# Minibinder substitutions against a bacterial glycerol-3-phosphate cytidylyltransferase

A tryptophan on a surface loop is the landmark of this site on bacterial glycerol-3-phosphate cytidylyltransferase. Around it lie a second tryptophan, several lysines and a few acidic residues. All structures and outcomes described here are computed predictions, and none comes from an experiment.

Target sequence: MKKVITYGTFDLFHIGHLNILKRAKALGDYLIVAVSSDEFNAIKGKKCQICDKDRMEIVKAIRYVDEVIPETCWDQKVKDIQEHDVDVFVMGDDWKDKFDELKDYCEVVYLPRTEGVSTTQIKDELKG

Starting binder sequence: QEEFFRYIVARFEPSRAGFEFLKARFLAAGKEGQRILDRIADSPEFKEKRHALIALLEEVRENQ

Predicted complex (target, then binder):
């Protein structure tokens, strides 16, 4: 069984989020998604529209997602990969080469974004 | 001004106050701030802070 992990906030869930999860699942058999907690986001000064419990429940309901875990600190990725026997680490290609140190532990894959959609764009469109 | 940013990153504490301070400074420098932070995050000098610097880069990109 090939296990894939990816990380994100998944606030105001949209088609771009769905596409990255679909593509990540296609790289393996079991997809784990780490969703940033509100406490972790507060340290970063990030304010979500949807609370972390609801964001995790929404992600858990997506058909490509097999397991959801919280992201609570900067440096949990190696621990998560080892504890879950992860084979593939996935991020969007905005982060290309930024996680290459994880190649010591598993395969690292960067996936292209879905153009024309973002949480910021959704917020802006709702305002006006 | 990259030398100034490397100086303040060297003193960065992984706390809310430290993160907010750096975030405000990099945001004020606009797109050049993003390019500088991108280079700093890749620097071997700051390897132990890399994941926090990547998180900071995310916040700076999202708030431009």

The 64-residue binder lays helix 4 across the target's Trp74 and Trp95. Helix 2 meets the target from Ile43 to Gly45, and helix 3 reaches the target's Lys98. Each candidate is compared with the baseline, the best design up to that point.

## K23W

The binder's Lys23, on helix 2, hydrogen-bonds to the backbone of the target's Gly45. With tryptophan in its place, the candidate ranks worse, and the starting design remains the baseline. No reliable pose emerges, but a rigid indole may fit poorly where a slender, flexible side chain reaches toward the backbone.

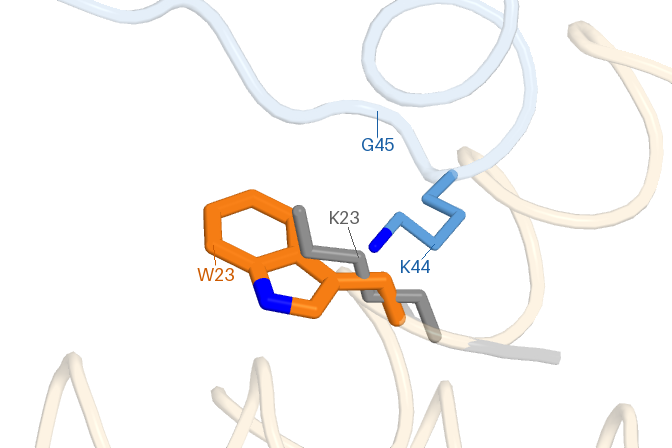
K23W beside the target's Lys44 and Gly45, with the old side chain in gray, the new one in orange and target residues in blue. These views use one predicted model apiece and draw its polar contacts as dashes; a bond that most other predictions lack is treated as absent in the text.

## F19A

Phe19, also on binder helix 2, rests against the target's Lys44 and Trp74. Trimming it to alanine brings a predicted loss, so phenylalanine stays. The modelled complex is too uncertain to inspect, though a methyl group probably cannot fill the space between the lysine's hydrocarbon stem and the indole.

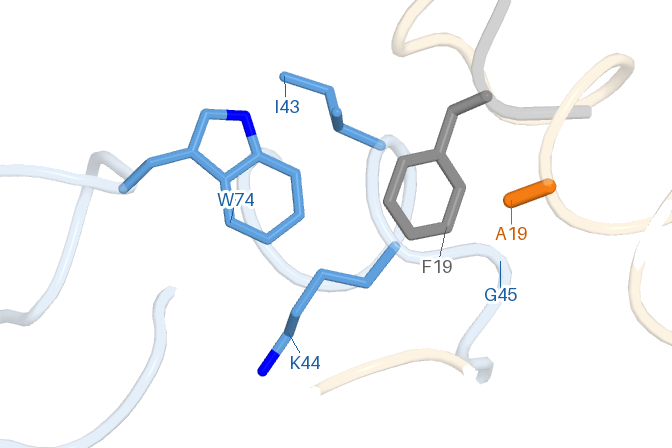
F19A with the target's Ile43, Lys44, Gly45 and Trp74.

## H51R+L57G

On binder helix 4, His51 lies against the target's Trp74 and hydrogen-bonds to that residue's backbone and to Glu101, while Leu57 touches the target's Trp95. The candidate carrying arginine and glycine at these positions underperforms in silico and is set aside. Its placement is unresolved. Glycine removes a nonpolar side chain and tends to weaken helices, and arginine may fit poorly, but their effects cannot be separated here.

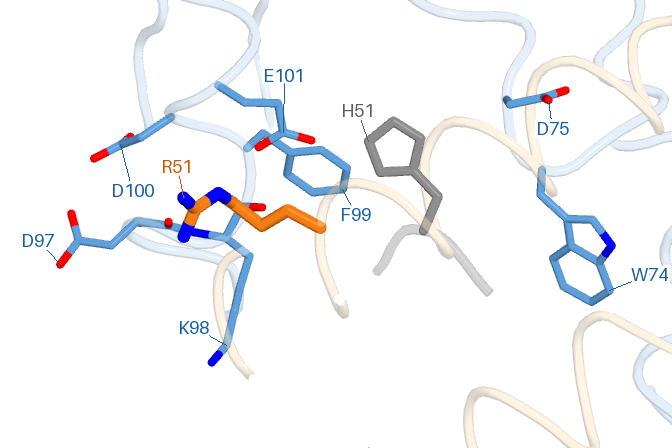
H51R laid onto the earlier design's pose, near the target's Trp74, Lys98, Phe99 and Glu101.

## D42Q

Asp42 on binder helix 3 leans on the target's Lys98 and forms a salt bridge with it. Glutamine here ranks worse than the baseline and is not kept. The prediction gives no dependable contacts, but the missing charge is a likely cause, since a neutral amide cannot form an ion pair with lysine.

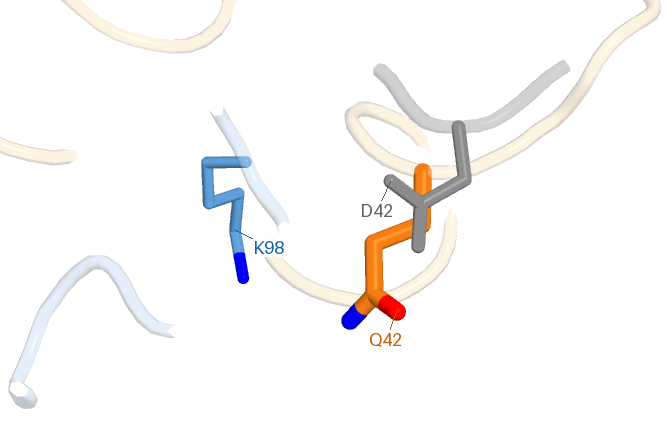
D42Q next to the target's Lys98.

## R50Y

The binder's Arg50, on helix 4, contacts the target's Lys98, hydrogen-bonds to its backbone and pairs with the target's Glu101. Substituting tyrosine gives a predicted loss, leaving the baseline unchanged. The candidate has no well-defined position on the target. Tyrosine cannot supply the positive charge that complements Glu101, which may account for the result.

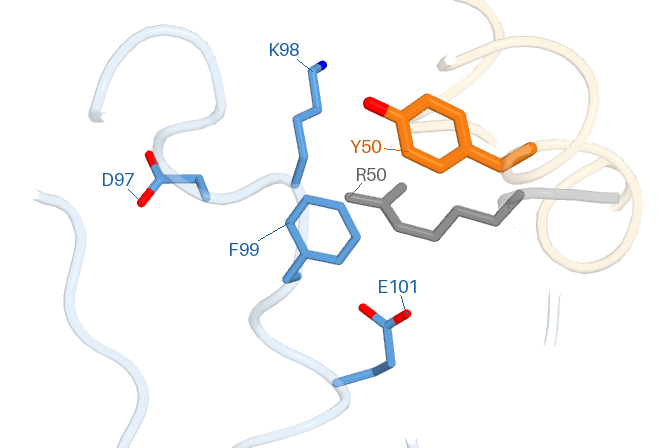
R50Y superimposed on the earlier design's pose, with the target's Asp97, Lys98, Phe99 and Glu101.

## A55D

Ala55 on binder helix 4 touches the target's Trp74. Aspartate at this position produces a large predicted gain, and the candidate becomes the baseline.

Asp55 still lies against Trp74 and now hydrogen-bonds to it, while also contacting the target's Lys44 and forming a salt bridge there. A short carboxylate seems well suited to serving both partners, enough to outweigh the like charge of the target's nearby Glu71. Elsewhere, the binder's His51 gains contact with the target's Lys77 and Phe99, and its Lys23 loses the hydrogen bond to Gly45.

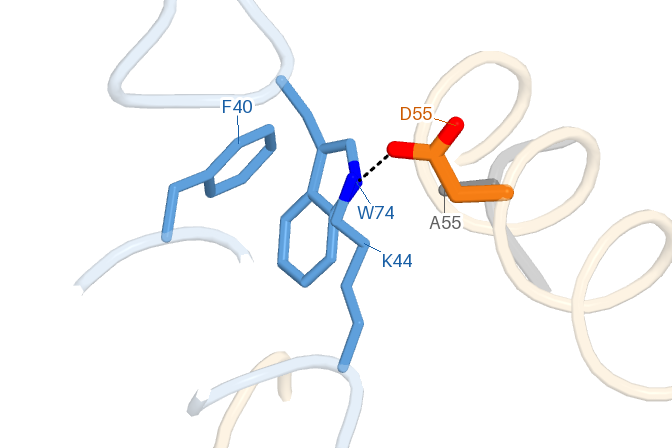
A55D among the target's Phe40, Lys44 and Trp74.

## H51F

The binder's His51 now sits against the target's Trp74, Lys77 and Phe99, with hydrogen bonds to Glu101 and the Trp74 backbone. Phenylalanine outperforms it in silico and is carried forward with A55D.

Phe51 gives up the hydrogen bonds, keeps the packing and extends it to the target's Glu101 and Leu102. This recess appears to value nonpolar contact above polar bonding, a reading consistent with the earlier loss for the candidate containing Arg51.

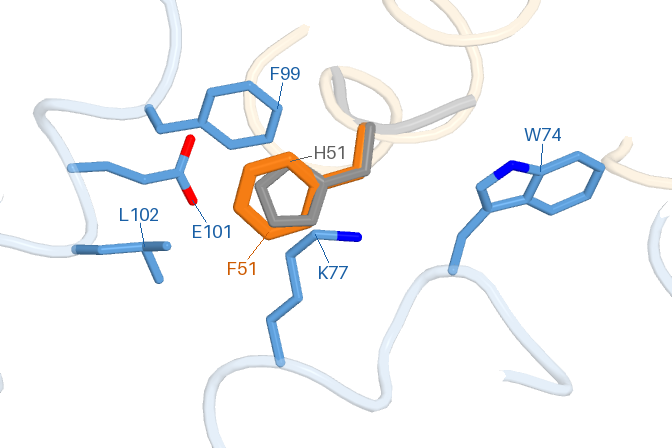
H51F surrounded by the target's Trp74, Lys77, Phe99, Glu101 and Leu102.

## D38E

Asp38 on binder helix 3 forms a salt bridge with the target's Lys98. Glutamate keeps the charge and adds a methylene group. The candidate ranks far worse and is dropped. Glu38 makes no lasting contact with the target, and the target's Lys46 exchanges a bridge with the binder's Glu62 for one with Glu58. Pairing with Lys98 apparently depends on length as well as charge.

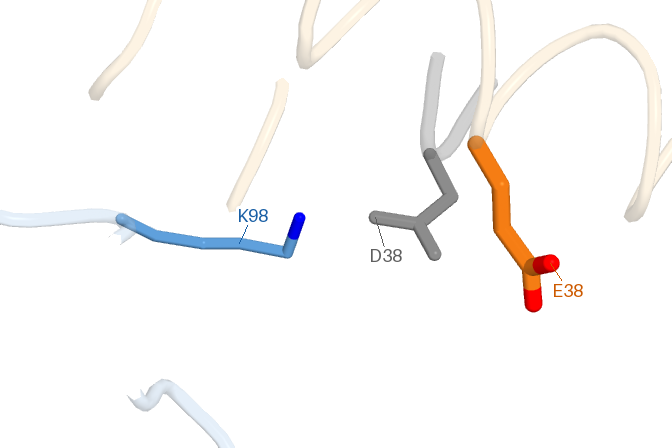
D38E beside the target's Lys98.

## P14M

Pro14, in the binder loop before helix 2, touches the target's Trp74. A large predicted loss follows its replacement by methionine, so proline is retained. The complex cannot be modelled with confidence. Proline's constrained ring may both shape the loop and offer the indole a compact surface, roles that a flexible chain would fill poorly.

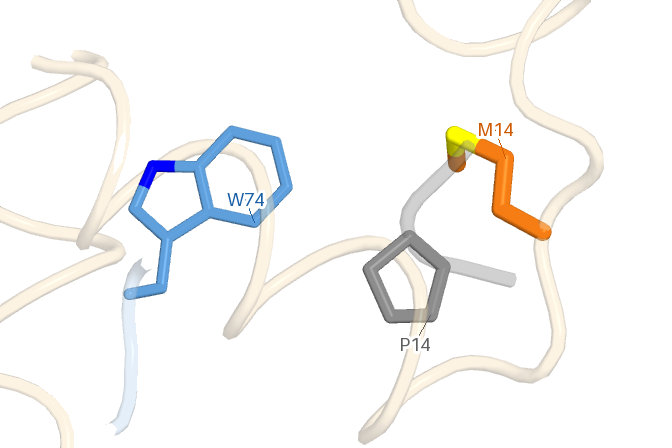
P14M placed on the earlier design's pose, next to the target's Trp74.

## F19W

This substitution enlarges the binder's Phe19, the ring that contacts the target's Lys44 and Trp74. The candidate underperforms by a wide margin in silico, and the baseline stands.

Trp19 keeps both partners and adds a hydrogen bond to the Lys44 backbone, while the binder's Arg16 gains contact with the target's Gly45. However, the binder's Asp55 no longer packs against Trp74, and its Glu62 loses the bridge to the target's Lys46. The larger ring probably disturbs the seating of helix 4.

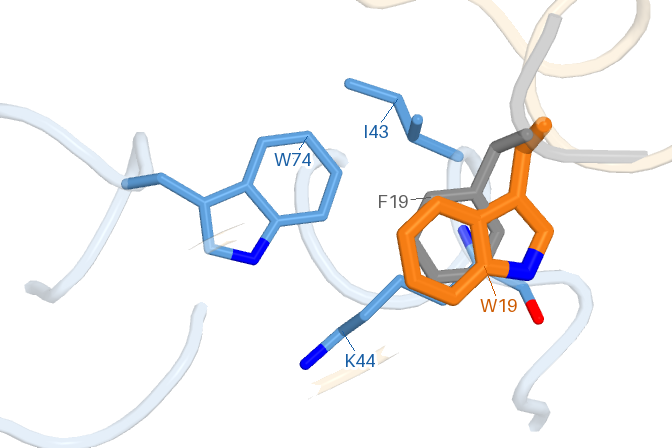
F19W with the target's Ile43, Lys44 and Trp74.

## S15M+F19E

The binder's loop residue Ser15 only grazes the target's Ile43, whereas Phe19 lies against the target's Lys44 and Trp74. With methionine and glutamate in their places, the candidate ranks far worse, and neither is kept. No trustworthy pose is available. Losing the phenyl ring is a plausible cause, given F19A, although Met15 may contribute.

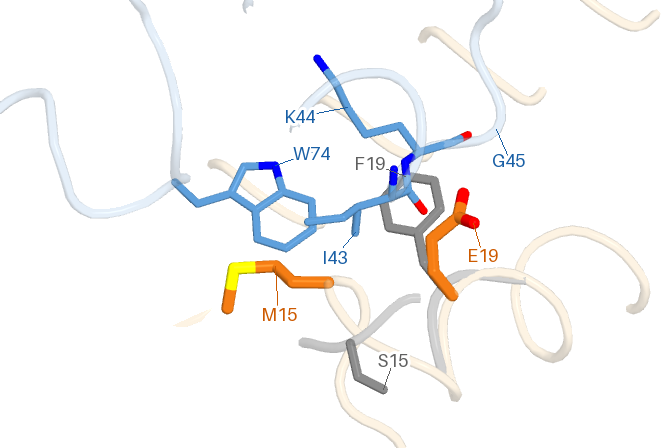
S15M+F19E overlaid on the earlier design's pose, with the target's Ile43, Lys44, Gly45 and Trp74.

## R16K+E20Q

On binder helix 2, Arg16 rests on the target's Ile43, and Glu20 has no consistent partner on the target. Changing them to lysine and glutamine yields a predicted gain, and both join A55D and H51F in the baseline.

Lys16 preserves the Ile43 contact, and Gln20 hydrogen-bonds to the backbone of the target's Ala42 and Ile43. Unlike a carboxylate, an amide can donate hydrogen bonds to carbonyls at the end of a helix. That may explain the gain, but neither substitution is tested alone.

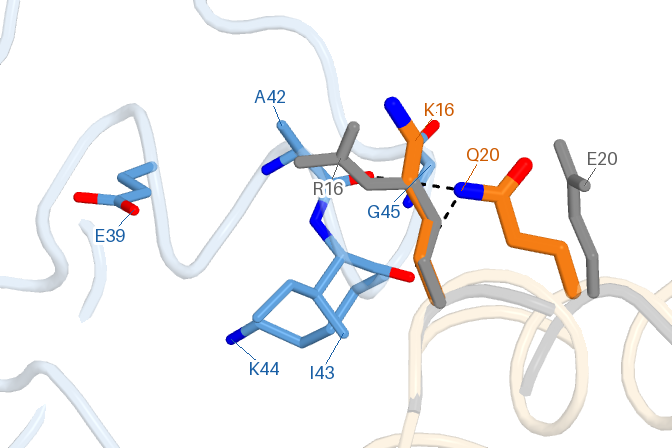
R16K+E20Q near the target's Ala42, Ile43 and Lys44.

## F19W

Now flanked by Lys16 and Gln20, the binder's Phe19 still contacts the target's Lys44 and Trp74. Tryptophan in this setting gives a large predicted loss and is not adopted.

Trp19 touches the target's Ile43 as well as Lys44 and Trp74. Meanwhile, the binder loses backbone hydrogen bonds from Gln20 to the target's Ala42 and from Lys23 to the target's Lys44, along with its Glu62 bridge to Lys46. Extra bulk again seems to come at the expense of surrounding polar contacts.

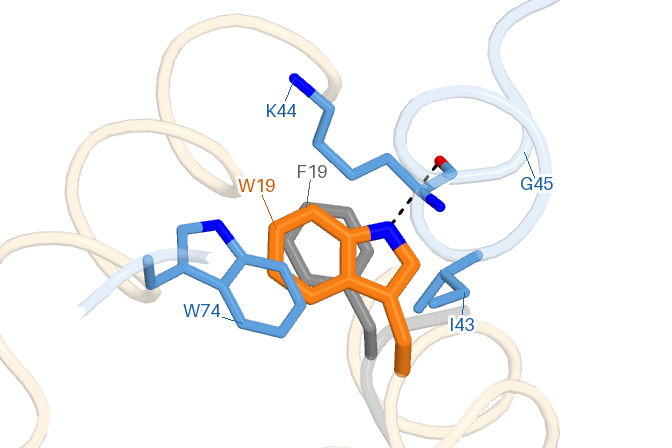
F19W beside the target's Ile43, Lys44, Gly45 and Trp74.

## A52K+D55S

Ala52 and Asp55 on binder helix 4 both touch the target's Trp74. Asp55 also hydrogen-bonds to it and pairs with the target's Lys44, close to Glu71. The lysine and serine combination ranks worse, so the baseline holds.

Lys52 stays against Trp74 and forms a salt bridge with the target's Asp75. Ser55 keeps the Trp74 interactions and avoids the like charge, but no longer engages Lys44. The binder's Ser15 and Arg61 gain target contacts, while its Phe51 loses touch with Lys77. The missing Lys44 bridge may outweigh the additions, though Lys52 could carry its own cost.

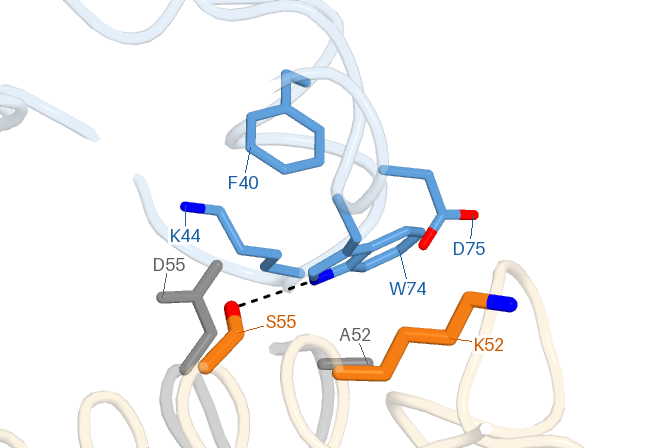
A52K+D55S with the target's Phe40, Lys44, Trp74 and Asp75.

## F19W+K47R

The binder's Phe19 sits against the target's Lys44 and Trp74, and Lys47 on binder helix 4 just brushes the target's Glu101. Introducing tryptophan and arginine together, the candidate underperforms heavily in silico and is discarded. Arg47 remains marginal to the interface. Trp19 keeps its packing and hydrogen-bonds to the Lys44 backbone, but the binder's Glu62 again loses Lys46. The results for F19W alone suggest that tryptophan is the main cause.

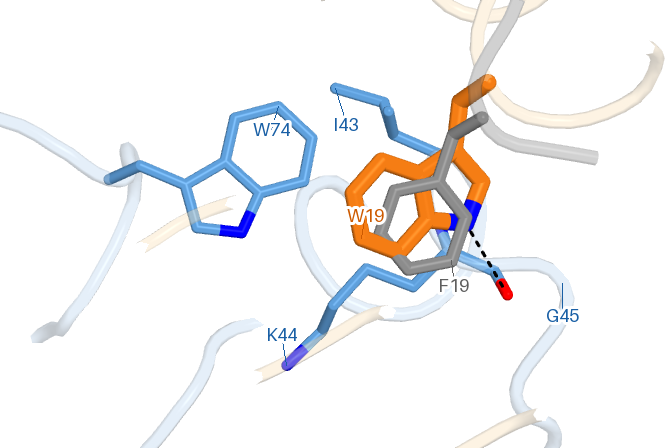
F19W near the target's Ile43, Lys44, Gly45 and Trp74.

## R61P

Arg61, near the end of binder helix 4, makes only glancing contact with the target's Asp94 and Trp95. Proline here ranks far worse, and arginine stays.

Pro61 has no stable target contact. The binder's Glu59 and Glu62 lose their bridges to the target's Lys46 as Glu58 gains one, and its Lys23 releases the target's Lys44 backbone. Proline lacks the backbone hydrogen that a helix needs, so it probably distorts the turn carrying these acids.

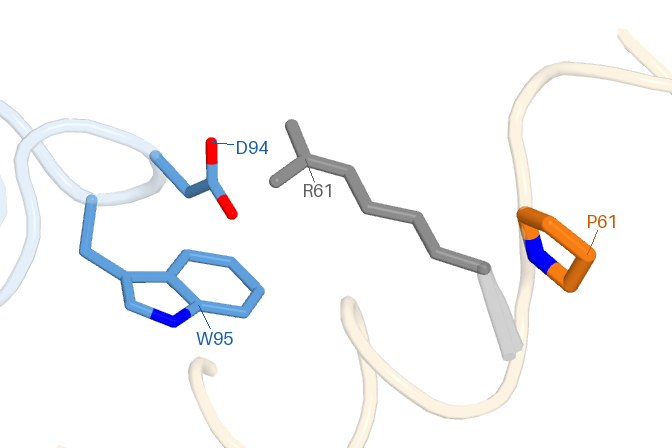
R61P beside the target's Asp94 and Trp95.

## L57A

Leu57 on binder helix 4 lies against the target's Trp95. Shortening it to alanine causes a large predicted loss, and the baseline is unchanged. Ala57 no longer holds contact with the target, and the binder's Asp38 and Glu62 lose their bridges to the target's Lys98 and Lys46, respectively. Leucine's nonpolar bulk likely steadies the wider interface, which also fits the loss for the candidate containing Gly57.

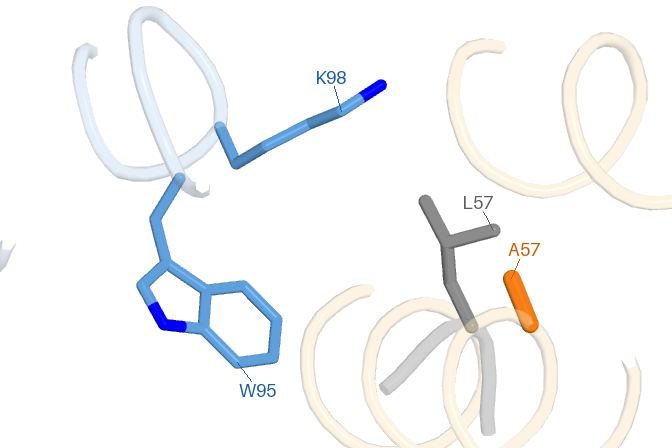
L57A with the target's Trp95 and Lys98.

## The resulting design and what the predictions favor

The best design is R16K+E20Q+H51F+A55D. It ranks far better than the start, and its interface is predicted with confidence.

Final binder sequence: QEEFFRYIVARFEPSKAGFQFLKARFLAAGKEGQRILDRIADSPEFKEKRFALIDLLEEVRENQ

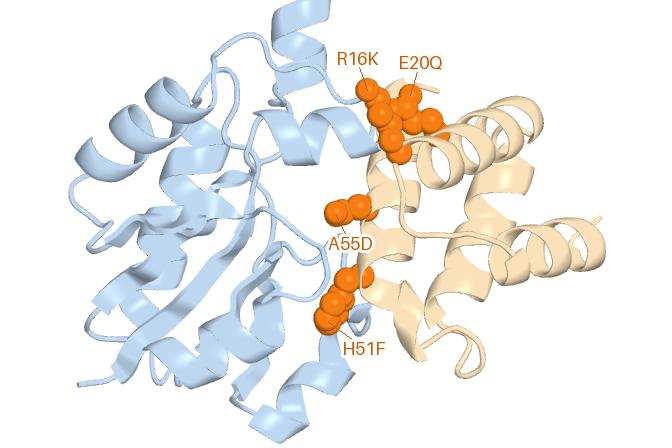
The whole final complex, with the target in pale blue, the binder in pale orange and the side chains that differ from the start as orange spheres.

The predictions favor a close nonpolar fit around the target's tryptophans. The binder's Pro14, Phe19, Phe51 and Ala52 gather around Trp74, while its Ile54, Leu57 and Glu58 cover Trp95. Phenylalanine is the best of the residues tried at positions 19 and 51, and position 57 prefers the reach of leucine.

Around this core, the favored polar residues match specific target partners. The binder's Asp55 serves both Lys44 and Trp74, its Asp38 and Asp42 pair with Lys98, and its Glu59 and Glu62 pair with Lys46. On binder helix 2, Lys16 rests on Ile43, while Gln20 and Lys23 hydrogen-bond to the neighboring target backbone. Arginine is preferred to tyrosine at position 50 in the starting design, although it is not among the final contacts.

The predictions argue against shrinking or enlarging the binder's Phe19, lengthening Asp38, neutralizing Asp42 or trimming Leu57. They also disfavor methionine at position 14, tryptophan at 23 and proline at 61. An added contact is a poor guide on its own, because several lower-ranking candidates gain one locally while giving up salt bridges or hydrogen bonds elsewhere.